How does a small helical protein grip a surface that mixes greasy side chains with charged ones? That is the problem posed by this site on a YhcH/YjgK/YiaL family protein from Aliivibrio. Its strands offer valine, isoleucine and aromatic rings to cover, but among and beside them lie acids and lysines that are costly to bury without a polar partner.

The target sequence: MFIGKWSDDIQGADLHPVIIEIIQYVKEQTAQNTAVGNYPLPYDESVYFIVDDKTELQENRRSEIHHKYLDVQLLLEGSETFGYSEYPLISIEDDYLEEKDIAFSNDVKDEQFVTLVKGEFIIFNPKQPHRPLVAVNDRPAAVKKLIIKVNSALL

The starting design, a 77-residue minibinder: QKEKDAEEAEKFIEEIFSLVRKIKKDPKNKELIKKAIKLIEEFLEKFPNGGYGEGEGDFFQVFLFRKKLKKLKKKLK

Backbone model:
């Protein structure tokens, strides 16, 4: 797991060189355009999206994992709290890993929380449990997010 | 209207997943592969942004189906 500021120079950060290269590419592509959409990457089986979404009370969010894709999640607008754990999910309630590269659970060991604001981003490795879109101060709100799906085969 | 289109998209997705699972059990069955290709192409034409929420899950589904489509077409050659 990595947390940073989108405005910072990440060259030399403790990140895989391919992740650094992809983030730098996306910064260039989005310098003038942050419209909602589905955008290609010139990296094998990787993609980024810009979406409008809404945070919800923690009890209405589930924790999730991925197996094939690493997530880079950037706040373009608004604030978001993320639950996360350093341990595997204790149980899986709904398993869509084969079809959608996602599985869900409410059974998270030693869950911790971090709140990100505009211009901050977080990277979740594959298999790391994380609970996105948790409301800040129990007040659901709109967010605008940029999400990069990096094919873990590149790493 | 969005709700009806989202329900239709979900039925497509479930049918595609069912075919993909059958292909895994019978990977040389070209008729199953052709059927899955047609259904994925029809989905992508009808729902170019996935469901109708235009959210992360919808966009990612389109991406995953484009990948699957390429793989299935290679299996026919």
């Amino acid at each position: 797991m990595f947390i940073g500021k989108w405005s910072d120079d990440i060259q030399g950060a403790d990140l895989h060189p391919v992740i650094i290269e992809i983030i730098q590419y996306v910064k260039e592509q989005t310098a003038q355009n942050t419209a909602v959409g589905n955008y290609p990457l010139p990296y094998d089986e990787s993609v980024y999206f810009i979406v409008d979404d809404k945070t919800e009370l923690q009890e209405n969010r589930r924790s999730e994992i991925h197996h094939k894709y690493l997530d880079v999640q950037l706040l373009l607008e608004g604030s978001e709290t993320f639950g996360y754990s350093e341990y595997p999910l204790i149980s899986i309630e709904d398993d869509y890993l084969e079809e959608k590269d996602i599985a869900f659970s409410n059974d998270v060991k030693d869950e911790q929380f971090v709140t990100l604001v505009k211009g901050e981003f977080i990277i979740f490795n594959p298999k790391q449990p994380h609970r996105p879109l948790v409301a800040v101060n129990d007040r659901p709100a709109a967010v605008k997010k940029l999400i990069i799906k990096v094919n873990s085969a590149l790493l | 209207q969005k709700e009806k289109d989202a329900e239709e998209a979900e039925k497509f997705i479930e049918e595609i997943f069912s075919l993909v699972r059958k292909i895994k059990k019978d990977p040389k069955n070209k008729e199953l592969i052709k059927k899955a290709i047609k259904l994925i192409e029809e989905f992508l034409e009808k729902f170019p942004n996935g469901g109708y929420g235009e959210g992360e899950g919808d966009f990612f589904q389109v991406f995953l189906f484009r990948k699957k489509l390429k793989k299935l077409k290679k299996k026919l050659k």

Every structure and binding effect described here is computed by a model, and none is an experimental observation.

At the outset, binder helix 3 lies across the target's strands, while helix 1 meets a helical stretch at target E98, E99 and K100. Substitutions are always in the binder, and each variant is built on the baseline, meaning the best design so far.

## Variant 1: F63H

Problem: What happens when F63H puts a smaller, polar ring on helix 3?

Solution: The modelled interface deteriorates sharply. Binder F63 rests against target E45, S46, V47 and Y69, whereas the histidine variant cannot be placed reliably. Losing nonpolar coverage may be costly in this sequence context. The starting design remains the baseline.

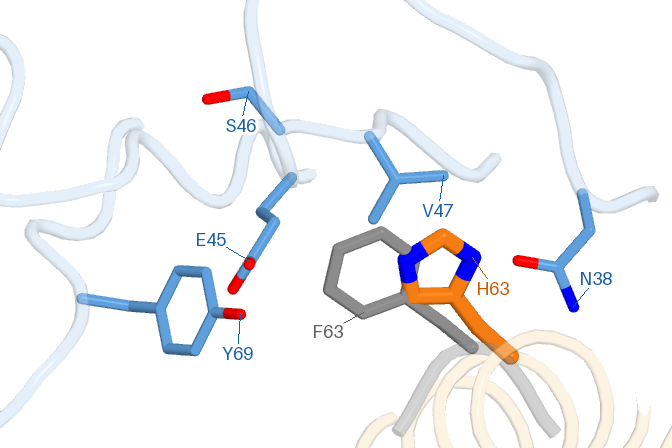
F63H near target E45, S46, V47 and Y69, with the old side chain in gray, the new one in orange and target residues in blue. Here and below, any dashes link polar atoms that lie close in one sampled model; the discussion ignores those that don't recur across predictions.

## Variant 2: F17L

Problem: How does F17L, an aliphatic replacement for a ring on helix 1, fare?

Solution: It underperforms in silico and is dropped. Binder F17 touches target E99 and K100, but leucine reaches only E99, and binder F60 also loses contact with target D101. A flat ring may span this stretch better than a branched chain.

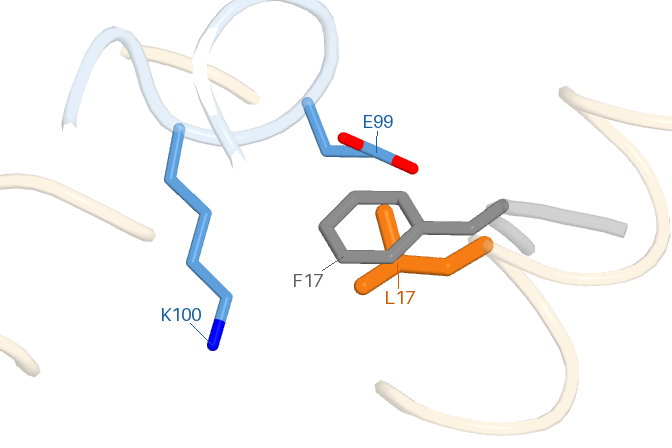
F17L beside target E99 and K100.

## Variant 3: F59M and L64A

Problem: What do F59M and L64A do together on helix 3?

Solution: They are predicted to destabilize the complex severely, so neither is kept. In the baseline, binder F59 covers target V36, G37, N38, F49 and V51, and binder L64 leans on target K100. The variant has no dependable binding geometry. Reduced hydrophobic bulk is a plausible cause, but neither substitution can be singled out.

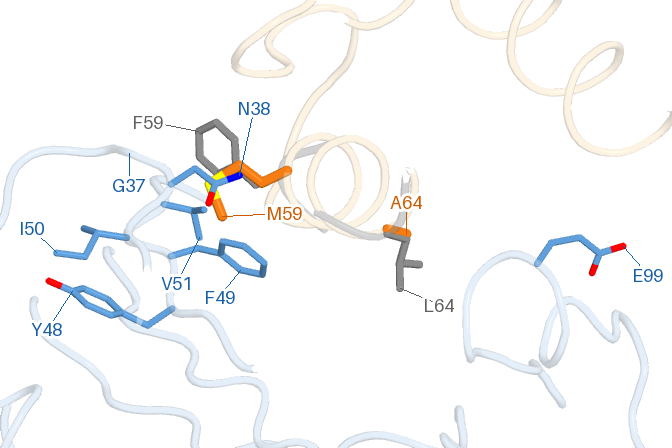
F59M and L64A, with target N38, F49, V51 and E99.

## Variant 4: F17W, R21K and L64K

Problem: What follows from F17W and R21K on helix 1, plus L64K on helix 3?

Solution: The set is predicted to be strongly deleterious, and the baseline stands. Binder F17 and R21 originally engage target E99, the latter through a salt bridge, but the new contacts are too uncertain to read. One possible liability is that L64K brings a positive charge toward target K100.

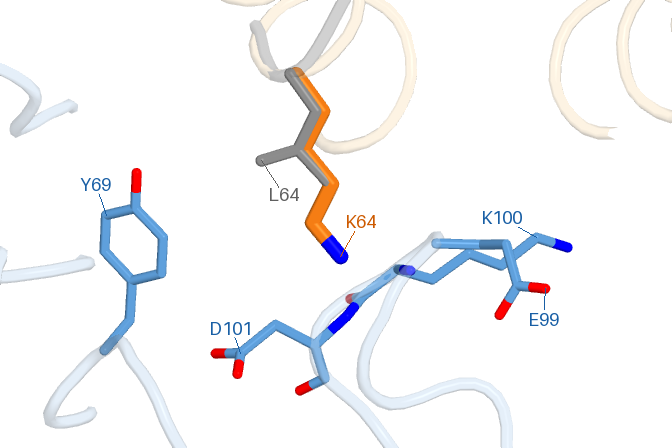
L64K with target Y69, E99, K100 and D101.

## Variant 5: R21K and F60D

Problem: How does the conservative R21K combine with F60D, a new acid on helix 3?

Solution: This variant underperforms badly in silico and is discarded. Binder F60 nestles among target F49, Y69, D101 and K149, and no trustworthy arrangement emerges after the change. Aspartate probably leaves much of that space unfilled, although R21K may contribute too.

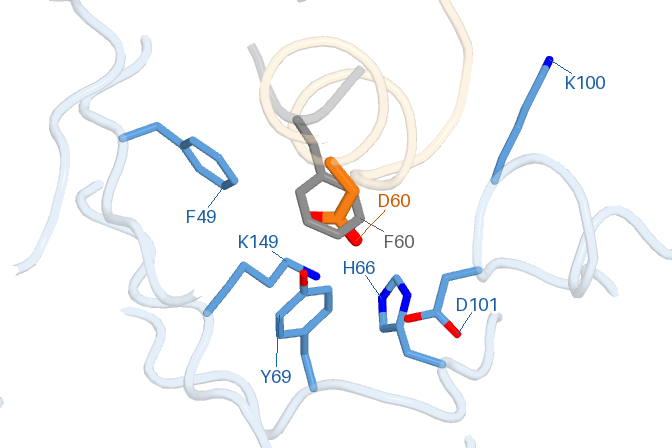
F60D among target F49, Y69, D101 and K149.

## Variant 6: F60I and F63R

Problem: What if F60I and F63R replace two rings a turn apart on helix 3?

Solution: The modelled interface deteriorates greatly, leaving the baseline in place. Both original rings touch target Y69, and without them the model cannot settle on a placement. A branched isoleucine and a flexible, charged arginine may be poor stand-ins for that shared packing.

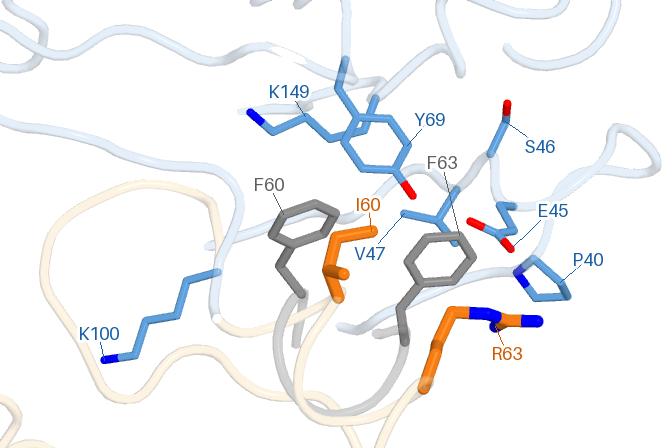
F60I and F63R near target E45, V47, Y69 and K149.

## Variant 7: E7I, E8L and F63H

Problem: How does F63H behave alongside E7I and E8L, two hydrophobic substitutions on helix 1?

Solution: The trio is predicted to be highly deleterious and is set aside. Neither binder glutamate has a lasting target contact, and the variant's position on the target is unresolved. The result resembles F63H alone, so it says little about the helix 1 changes.

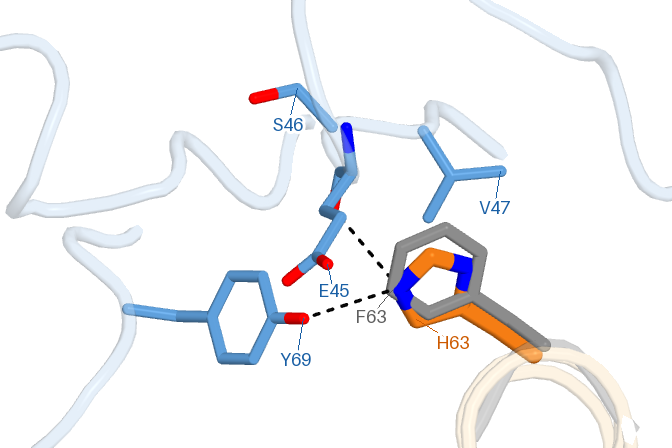
F63H with target E45, S46, V47 and Y69.

## Variant 8: G55P

Problem: What is the effect of G55P, which swaps flexible glycine for rigid proline early in helix 3?

Solution: It is predicted to stabilize the complex and enters the baseline. Glycine only grazes target V51, while proline sits against both V51 and D53. Binder E54 gains a salt bridge to target R61, though binder F17 loses its contact with target K100. Proline is often tolerated in a helix's first turn, and here it likely adds contact surface while restraining the backbone.

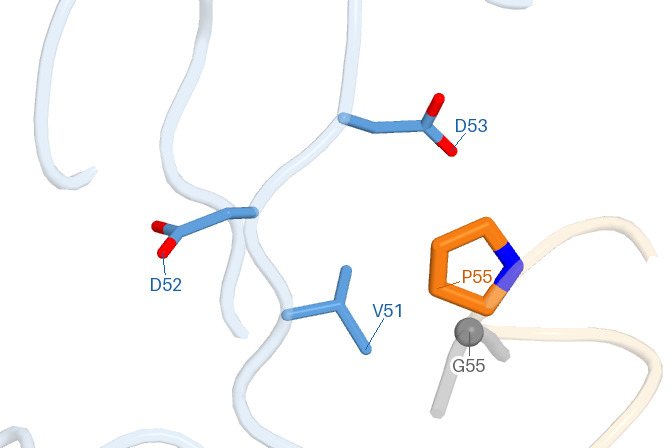
G55P beside target V51, D52 and D53.

## Variant 9: F17H, F63H and K67V

Problem: What comes of two histidines, F17H and F63H, together with K67V on helix 3?

Solution: The modelled interface improves, and all three carry forward. Binder H17 reaches target K100 as well as E99. Binder H63 retains the phenylalanine's packing and adds hydrogen bonds to target Y69 and the backbone of target E45. Binder V67 still touches E45, but gives up lysine's salt bridge to it and hydrogen bond to Y69.

Why does F63H fare differently here than in variants 1 and 7? Removing the lysine may free target Y69 to pair with histidine. That remains an inference, since binder P55 and H17 are also new since then.

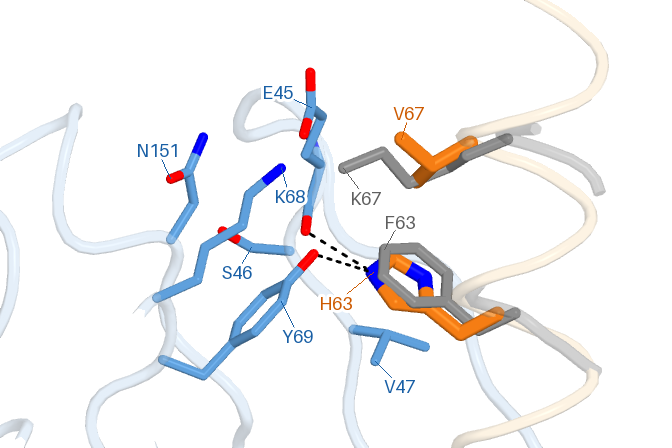
F63H and K67V near target E45, V47, K68 and Y69.

## Variant 10: R21N, V67R and K71N

Problem: What happens when R21N, V67R and K71N redistribute positive charge on helices 1 and 3?

Solution: They are predicted to destabilize the complex substantially and are not retained. The substitutions remove the salt bridges from binder R21 to target E99 and from binder K71 to target E45, and no reliable complex results. Arginine at 67 might also crowd binder H63, but the effects cannot be separated.

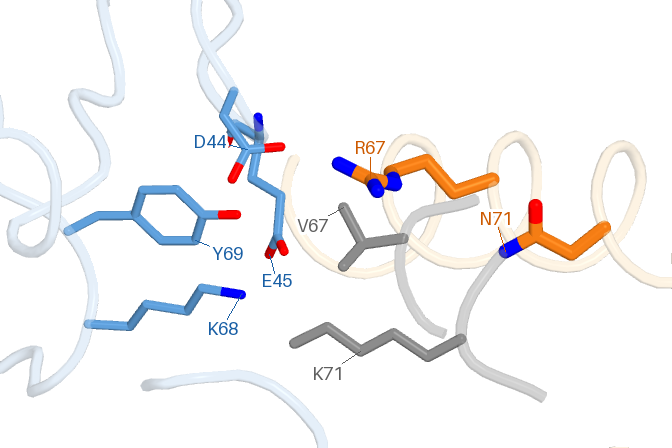
V67R and K71N with target D44, E45, K68 and Y69.

## Variant 11: F59A and K71A

Problem: How does helix 3 respond to trimming two side chains with F59A and K71A?

Solution: The pair is predicted to be roughly neutral, so the baseline stays. Binder A59 keeps the backbone hydrogen bond to target N38 and contact with target F49, but sheds the ring's wider packing. Salt bridges from binder K71 to target E45 and binder E56 to target K149 disappear. New contacts may compensate: binder H17 hydrogen-bonds to target E99, and binder N49 engages target G37 and the N38 backbone.

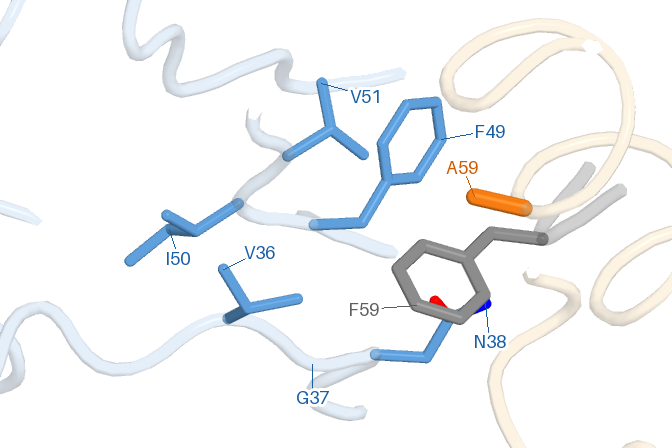
F59A near target V36, G37, N38, F49 and V51.

## Variant 12: E56F, F59S and H63F

Problem: What if E56F, F59S and H63F rearrange the rings along helix 3?

Solution: The variant underperforms by a wide margin in silico and is dropped. Binder F56 still meets target F49 and I147, but replaces the salt bridge to target K149 with simple packing. Binder S59 trades broad coverage for another hydrogen bond to target N38, and binder F63 lacks histidine's hydrogen bonds. Covering polar groups without pairing them may account for the loss.

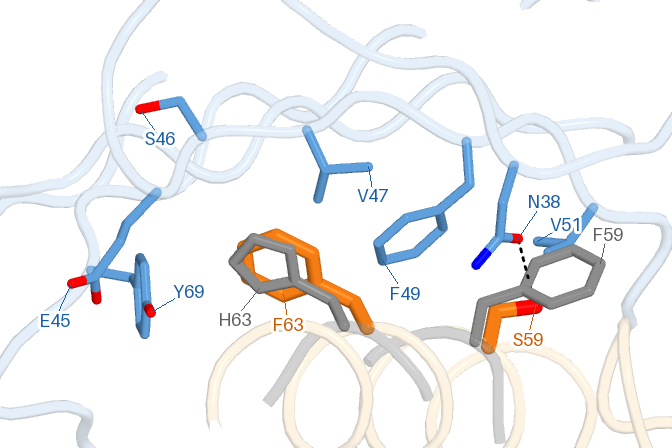
H63F and F59S with target N38, E45, F49 and Y69.

## Variant 13: R21E, P55V and R66F

Problem: Where does the charge reversal R21E lead when joined by P55V and R66F on helix 3?

Solution: The modelled interface deteriorates, and the baseline holds. Binder position 21 exchanges its salt bridge with target E99 for likely repulsion from target E98. Binder V55 merely brushes target V51 and misses D53, while binder F66 loses arginine's faint contact with target N38. The charge reversal and the lost proline packing are both plausible causes.

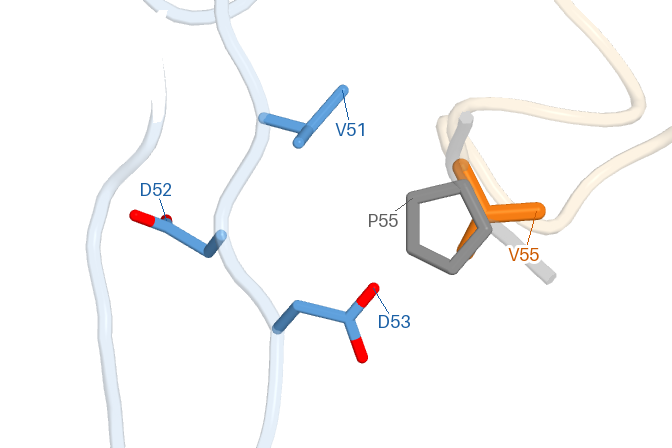
P55V beside target V51, D52 and D53.

## Variant 14: V62I and K77Q

Problem: What do V62I on helix 3 and K77Q at the C-terminus change?

Solution: Together they are predicted to be beneficial, and both join the baseline. The contacts do not explain why. Binder position 62 only skims target N38 either way, and position 77 has no persistent partner. Binder R21 even loses its salt bridge to target E99, while binder E56 comes near the like-charged target E64.

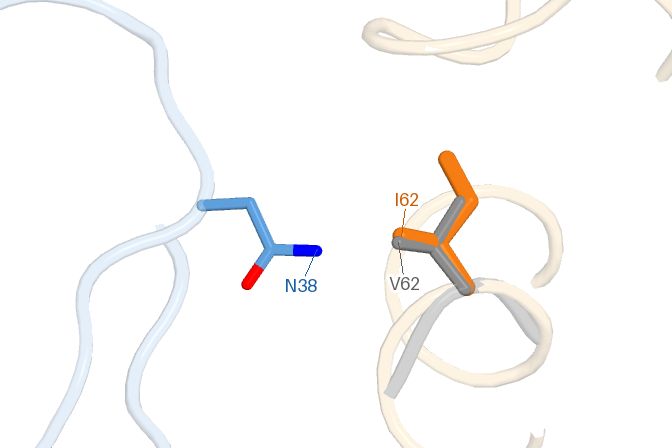
V62I beside target N38.

## Variant 15: F12Y

Problem: What does the added hydroxyl of F12Y do on helix 1?

Solution: It is predicted to be about neutral and is not adopted. Neither ring makes sustained contact with the target, so the hydroxyl presumably has nothing to engage across the interface.

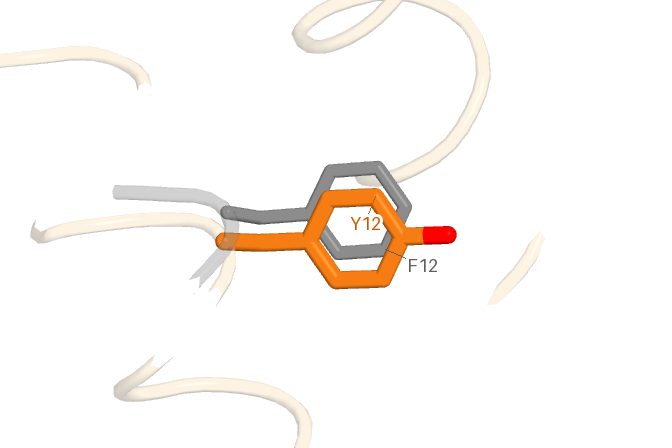
F12Y on the binder, with no target residue near enough to draw.

## Variant 16: F60D

Problem: How does F60D fare on its own in the current baseline?

Solution: It underperforms in silico and is left out. Binder D60 keeps contact with target F49 and forms a salt bridge to target K149, but loses the packing against target Y69 and D101. Binder E56 also no longer sits near target E64. These electrostatic gains apparently fail to repay the loss of the ring.

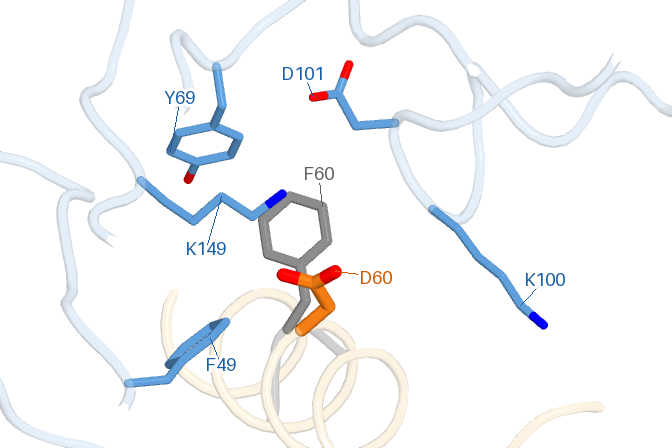
F60D with target F49, Y69, K100, D101 and K149.

## What this target wants

The best design is variant 14, which far outperforms the start in silico and carries F17H, G55P, V62I, F63H, K67V and K77Q. Its interface is modelled with confidence.

Its sequence: QKEKDAEEAEKFIEEIHSLVRKIKKDPKNKELIKKAIKLIEEFLEKFPNGGYGEPEGDFFQIHLFRVKLKKLKKKLQ

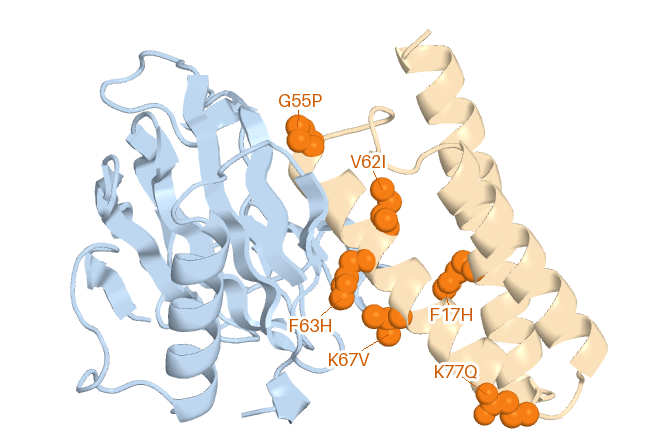
The whole final complex, with the target in pale blue, the binder in pale orange and side chains that differ from the start as orange spheres.

The predictions favor an interface carried by binder helix 3, with close packing and well-placed polar partners. The clearest evidence, from single substitutions, supports proline at 55 against target V51 and D53, and phenylalanine at 60 among target F49, Y69, D101 and K149.

Other preferences rest on combinations. Histidine at binder 63 pairs with target Y69 and the E45 backbone, but is favored only in designs that also have binder H17, P55 and V67. The best design retains an acid at 56 for target K149 and leucine at 64 against target K100. Binder F59 covers a broad patch, yet alanine is tolerated there alongside K71A. On helix 1, the favored arrangement has a phenylalanine or histidine ring at 17 against target E99, while binder K24, never varied, forms a salt bridge to target E98.

The predictions argue against aspartate at binder 60 and leucine at 17. More tentatively, they discourage an acid at 21 facing the target's glutamates, shrinking or charging position 64, and exchanging the polar partners at 56 and 63 for hydrophobic bulk.